Researcher: The target is a halobacterial output domain-containing protein from Haladaptatus, possibly just one domain of it. What is its site like for this 73-residue minibinder?

Target: MKESTSSMPVEPANTQSRDSYERGIGSDESVCEAVVSAVMAAENADMDDLDPLYFVVDGDALERITSSDAVSSVAFDYLGYRVEVTGDSRVVLTPET

Starting binder: SRERRRRKETAIRISRSIVKKARALGLYDIAEKIYNLGKEVRENEELTVEDLLEIIKDQQRMFFKLEYLARQQ

Backbone model:
Amino acid sequence: MKESTSSMPVEPANTQSRDSYERGIGSDESVCEAVVSAVMAAENADMDDLDPLYFVVDGDALERITSSDAVSSVAFDYLGYRVEVTGDSRVVLTPET
Amino acid sequence: SRERRRRKETAIRISRSIVKKARALGLYDIAEKIYNLGKEVRENEELTVEDLLEIIKDQQRMFFKLEYLARQQ
Repeated sequence: MKESTSSMPVEPANTQSRDSYERGIGSDESVCEAVVSAVMAAENADMDDLDPLYFVVDGDALERITSSDAVSSVAFDYLGYRVEVTGDSRVVLTPET
Repeated sequence: SRERRRRKETAIRISRSIVKKARALGLYDIAEKIYNLGKEVRENEELTVEDLLEIIKDQQRMFFKLEYLARQQ
């Protein structure tokens, strides 16, 4: 008997794992807007389906710190992703479990 | 509940941010409306965690709109 199997769960019935996602931040959008839009794209979801970004970060603080030349990147967790905003104006989402 | 308290504090913080941004853009009618929303959040003990979530979602949309307008100046 045994389900050995495997070091994996018996059946990840939802085997659709979330992948890393990356996008640039447009000149006509804010960092906060780009972060929320990235998660919308990664989840194929509408904004109203997502918990607000303000639940996890202060949007004004995020905009200010990412505009500083002294900051190379900022990272935080949002909706099951590790979010990184880089100094070259990109948003990178890495799934967490 | 602790969640209701957290959402209430979050909504109040966002309203203050939006009021400041709207005033800086000369959008005084919006600033007054959001100021009154913040007052409603502070004073209305009947707002549920679901009501507060919806308020915060609406505030997030306003925040994005104000940031866009600020960038056009």

Modeller: The target offers a hydrophobic patch, including Val36, Met47, Pro52, Tyr54 and Phe55, bordered by acidic residues. The binder covers it with helices 1 and 3. All structures and outcomes here are computed, not measured. Each step alters the best design so far, the template.

Researcher: Would changing the binder's isoleucine 14 to tyrosine hurt binding?

Modeller: Yes, it's predicted to hurt badly. Ile14, on helix 1, rests against target Tyr54, while the variant has no reliable placement. The larger ring probably doesn't fit.

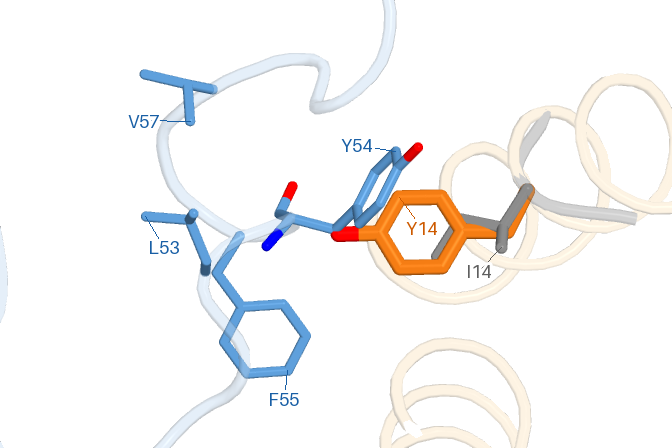
Isoleucine 14 to tyrosine, overlaid on the template near target Tyr54 and Phe55, with the old side chain gray, the new orange and target residues blue. Each close-up shows one of several predicted models, with close polar atoms joined by dashes; the text counts only contacts that most of the models share.

Researcher: Does phenylalanine 64 to tyrosine make the binder stick better?

Modeller: No, predicted binding is far worse. Phe64, on helix 3, nestles among target Cys32, Glu33, Val36 and Met47. With tyrosine, no dependable complex emerges, perhaps because burying a hydroxyl there is costly.

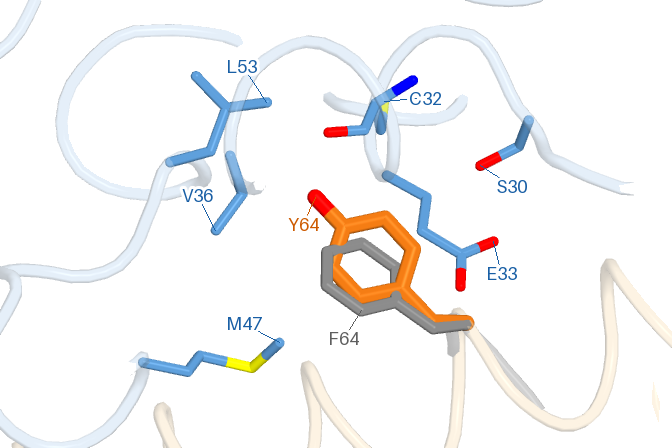
Phenylalanine 64 to tyrosine, overlaid on the template near target Cys32, Val36 and Met47.

Researcher: How would you classify phenylalanine 63 to leucine: enhancing, neutral or detrimental?

Modeller: Strongly enhancing, by prediction. On helix 3, Phe63 touches target Cys32, Tyr54, Gly59 and Glu63; leucine keeps only Tyr54. However, binder Gln60 now reaches target Met47, and binder Glu67 hydrogen-bonds to target Ser30. The smaller side chain may let the helix settle better. This becomes the template.

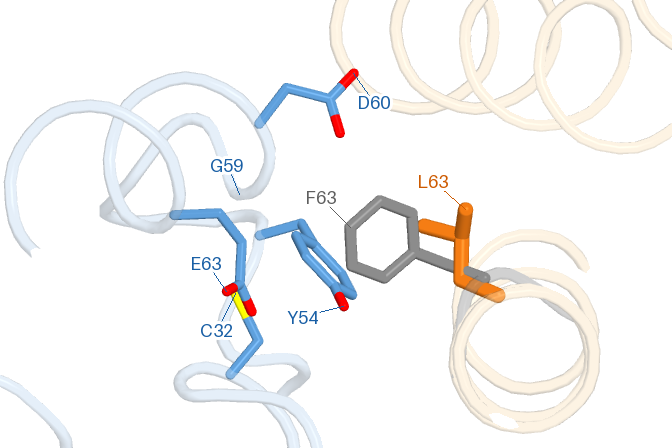
Phenylalanine 63 to leucine, with target Cys32, Tyr54 and Glu63.

Researcher: Would isoleucine 14 to alanine, arginine 61 to lysine and glutamate 67 to threonine together make the binder better?

Modeller: Probably not; it looks far worse. Alanine loses target Tyr54, and threonine loses the hydrogen bond to target Ser30, while lysine keeps the salt bridge to target Asp48. Either loss could matter, but this step cannot separate the replacements.

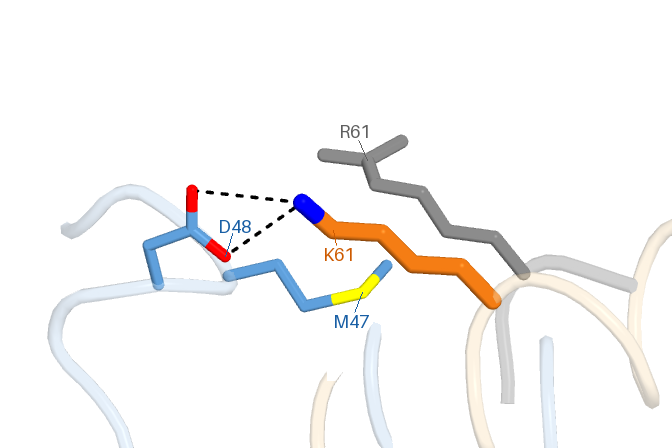
Arginine 61 to lysine, with target Met47 and Asp48.

Researcher: Would phenylalanine 64 to leucine weaken binding?

Modeller: Yes, a large loss is predicted. Leucine still meets target Cys32, Glu33 and Met47 but misses Val36, suggesting it is too short for the pocket. Binder Thr10 also loses target Tyr54.

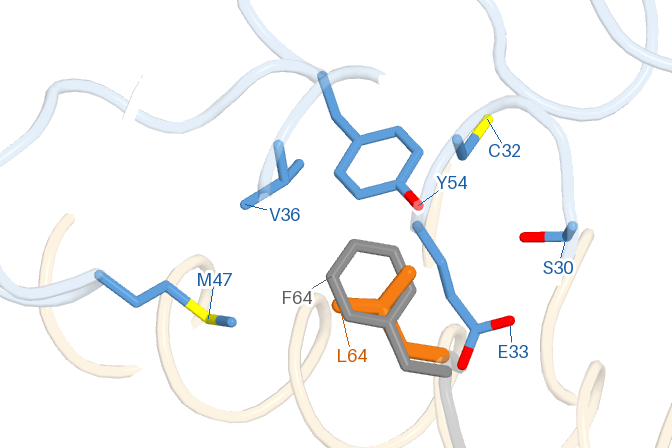
Phenylalanine 64 to leucine, with target Cys32, Val36 and Met47.

Researcher: Does phenylalanine 64 to methionine improve binding?

Modeller: No, predicted binding stays roughly where it is. Methionine keeps target Cys32, Glu33 and Val36, trading Met47 for Tyr54, while hydrogen bonds elsewhere rearrange. Its long, flexible, nonpolar chain seems an adequate substitute for the ring. The template retains Phe64.

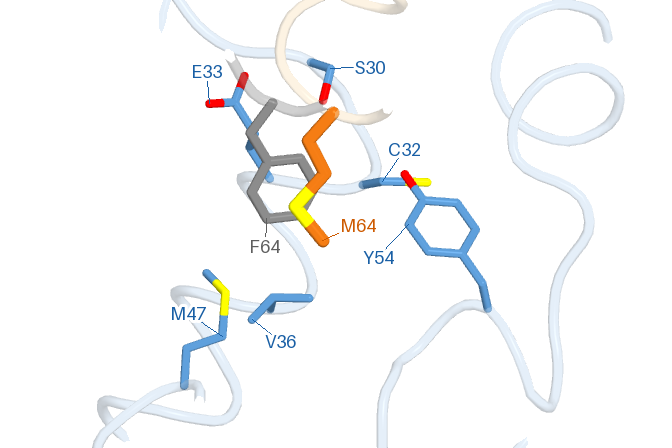
Phenylalanine 64 to methionine, with target Val36, Met47 and Tyr54.

Researcher: How would you classify arginine 7 to leucine, glycine 38 to tyrosine and glutamine 60 to glutamate together?

Modeller: Strongly detrimental in the prediction, with no convincing bound arrangement. In the template, Arg7 lies against target Phe55, Gly38 on helix 2 makes no lasting target contact, and Gln60 hydrogen-bonds to target Leu53's backbone. Glutamate would bring negative charge to an acidic target, though the other replacements may contribute.

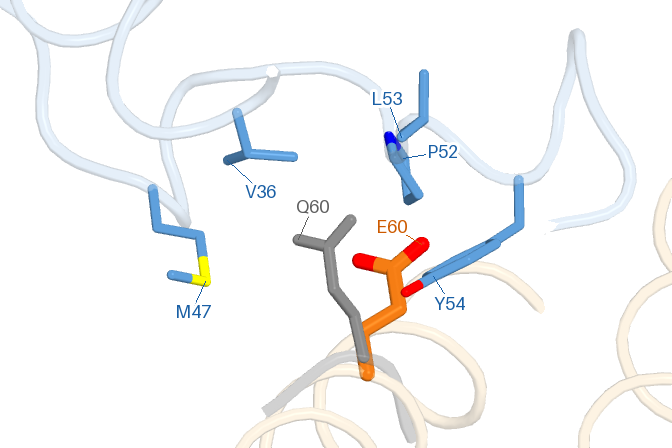
Glutamine 60 to glutamate, overlaid on the template near target Pro52, Leu53 and Tyr54.

Researcher: Would arginine 13 to glutamine make the binder better?

Modeller: Probably, yes; predicted binding improves. This helix 1 position exchanges a hydrogen bond to target Tyr54's backbone for one to target Asp58. The shorter amide may be easier to hold in place. Gln13 joins the template.

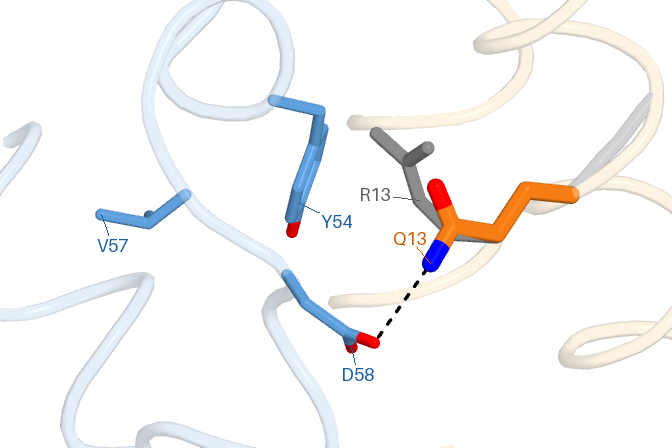
Arginine 13 to glutamine, with target Tyr54 and Asp58.

Researcher: Would lysine 21 to tyrosine hurt how the binder sticks?

Modeller: Yes, it's predicted to hurt greatly. Lys21, on helix 1, forms a salt bridge with target Asp60, which tyrosine only grazes. Binder Lys20 takes over the bridge, so lost charge pairing may not be the explanation.

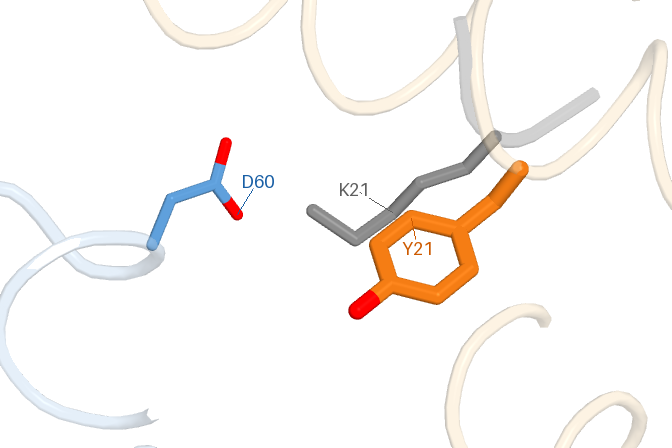
Lysine 21 to tyrosine, with target Asp60.

Researcher: Do isoleucine 14 to valine, isoleucine 56 to valine and arginine 71 to leucine together tighten binding?

Modeller: Yes, predicted binding improves. Val14 still touches target Tyr54, and Val56, on helix 3, keeps target Pro52 and Phe55. Leu71 stays against target Asp28 and Glu29, giving up Ser30 and a backbone hydrogen bond. Binder Thr10 gains target Phe55, and binder Lys57 gains target Pro52. Smaller side chains may allow closer seating, but no replacement earns individual credit. All three enter the template.

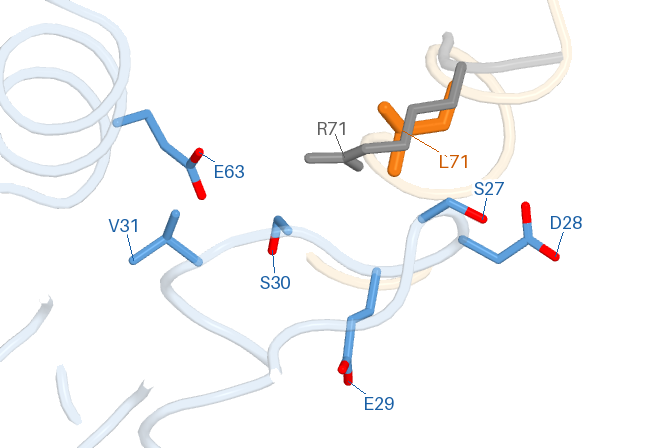
Arginine 71 to leucine, with target Asp28, Glu29 and Ser30.

Researcher: Is combining serine 17 to arginine, valine 56 to phenylalanine and phenylalanine 64 to valine enhancing, neutral or detrimental?

Modeller: Severely detrimental, by prediction, leaving the binder's placement uncertain. Template Ser17 hydrogen-bonds to target Asp60, and template Val56 sits against target Pro52 and Phe55. Enlarging both could crowd the interface, while Val64 could underfill its pocket.

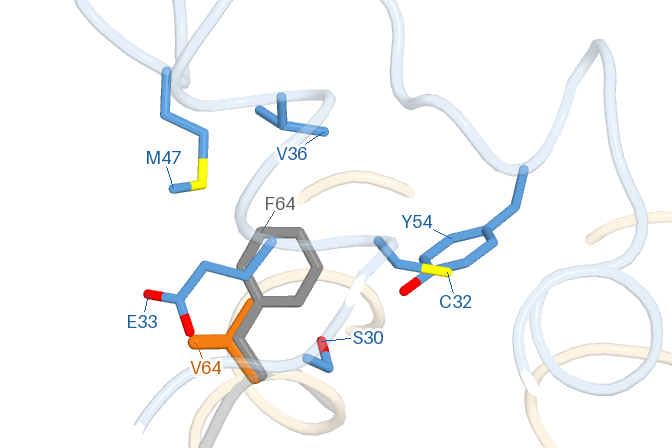
Phenylalanine 64 to valine, overlaid on the template near target Cys32, Val36 and Met47.

Researcher: Would arginine 6 to phenylalanine, glutamine 60 to phenylalanine and leucine 71 to glutamate make a better binder?

Modeller: Probably not; it looks much worse, with no trustworthy modelled complex. Phenylalanine side chains cannot reproduce the hydrogen bonds from binder Arg6 and Gln60 to the target backbone at Phe55 and Leu53. Glutamate would also face target Asp28 and Glu29. Any of these could be responsible.

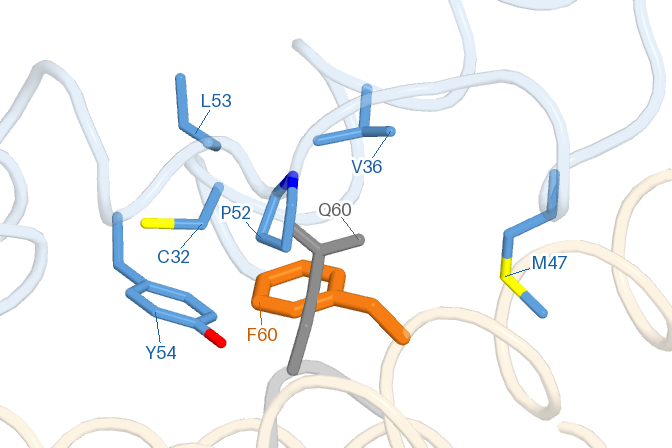
Glutamine 60 to phenylalanine, with target Pro52, Leu53 and Tyr54.

Researcher: Would serine 15 to alanine hurt binding?

Modeller: Yes, it's predicted to hurt severely, and the variant has no reliable placement. Ser15, on helix 1, has no persistent contact with the target, so the contacts don't explain this.

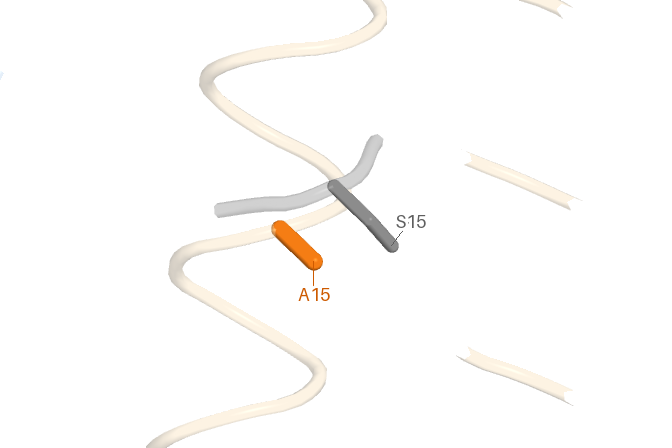
Serine 15 to alanine, overlaid on the template, with no target residue close enough to draw.

Researcher: Does lysine 21 to asparagine make the binder stick better?

Modeller: No, expected binding is about the same. Asparagine lets go of target Asp60, and binder Lys20 again supplies the salt bridge. Lys21 therefore seems replaceable, and tyrosine's penalty may come from its bulky ring. The template keeps lysine.

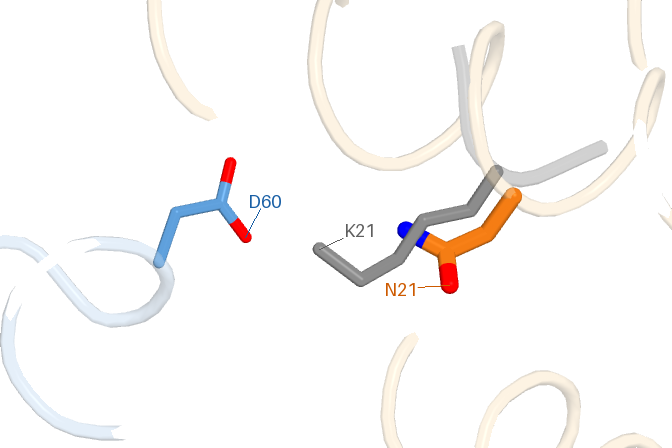
Lysine 21 to asparagine, with target Asp60.

Researcher: How would you classify arginine 61 to lysine, phenylalanine 64 to valine and leucine 71 to glycine together?

Modeller: Strongly detrimental, as modelled. Lys61 keeps the bridge to target Asp48 but loses Met47, Val64 touches only target Glu33, and Gly71 scarcely reaches target Asp28. Thinner packing along helix 3 is a plausible shared cause.

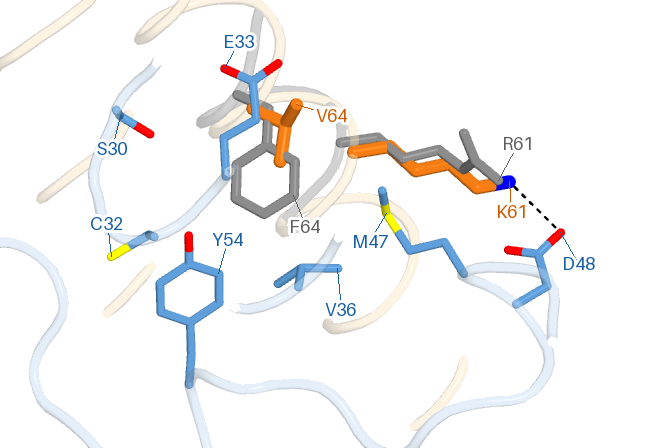
Phenylalanine 64 to valine and arginine 61 to lysine, with target Glu33, Val36, Met47 and Asp48.

Researcher: Would phenylalanine 64 to arginine make the binder better?

Modeller: Probably not; it looks far worse, and no credible complex is predicted. Arginine has length, but presumably puts a charge where phenylalanine meets the target's nonpolar Val36 and Met47.

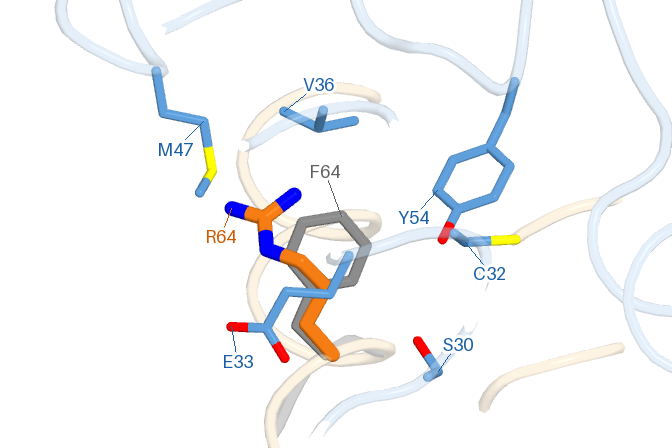
Phenylalanine 64 to arginine, overlaid on the template near target Cys32, Val36 and Met47.

Researcher: Which design ranks highest overall?

Modeller: The template carrying Gln13, Val14, Val56, Leu63 and Leu71. It ranks far above the start, with a confidently predicted interface.

Its sequence: SRERRRRKETAIQVSRSIVKKARALGLYDIAEKIYNLGKEVRENEELTVEDLLEIVKDQQRMLFKLEYLALQQ

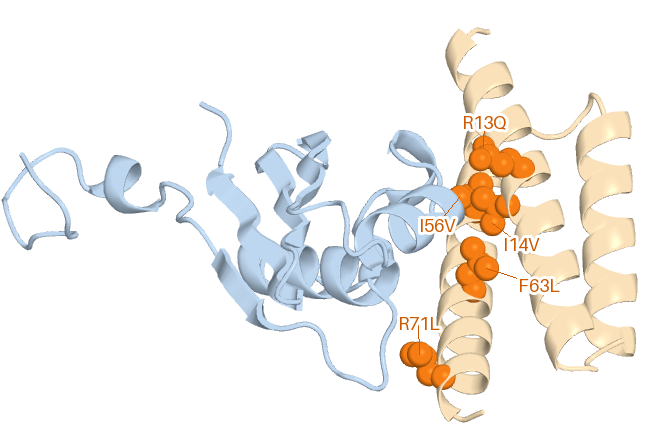
The whole final complex, with the target pale blue, the binder pale orange and side chains that differ from the start as orange spheres.

Researcher: What does this target want from a binder?

Modeller: The predictions favor a nonpolar side chain at binder position 64 that reaches target Val36, either phenylalanine or methionine. They prefer leucine to phenylalanine at binder position 63, against target Tyr54. Compact branched residues at binder positions 14 and 56 suit the patch of target Pro52, Tyr54 and Phe55.

Around that core, they favor binder Gln13 hydrogen-bonding to target Asp58. The best design also keeps Gln60 on the target backbone, Arg61 paired with target Asp48, a lysine near target Asp60, and Leu71 against target Asp28 and Glu29, though their separate contributions are uncertain.

They disfavor leucine, tyrosine or arginine at binder position 64, tyrosine at 14 or 21, and, for reasons the contacts don't reveal, alanine at 15.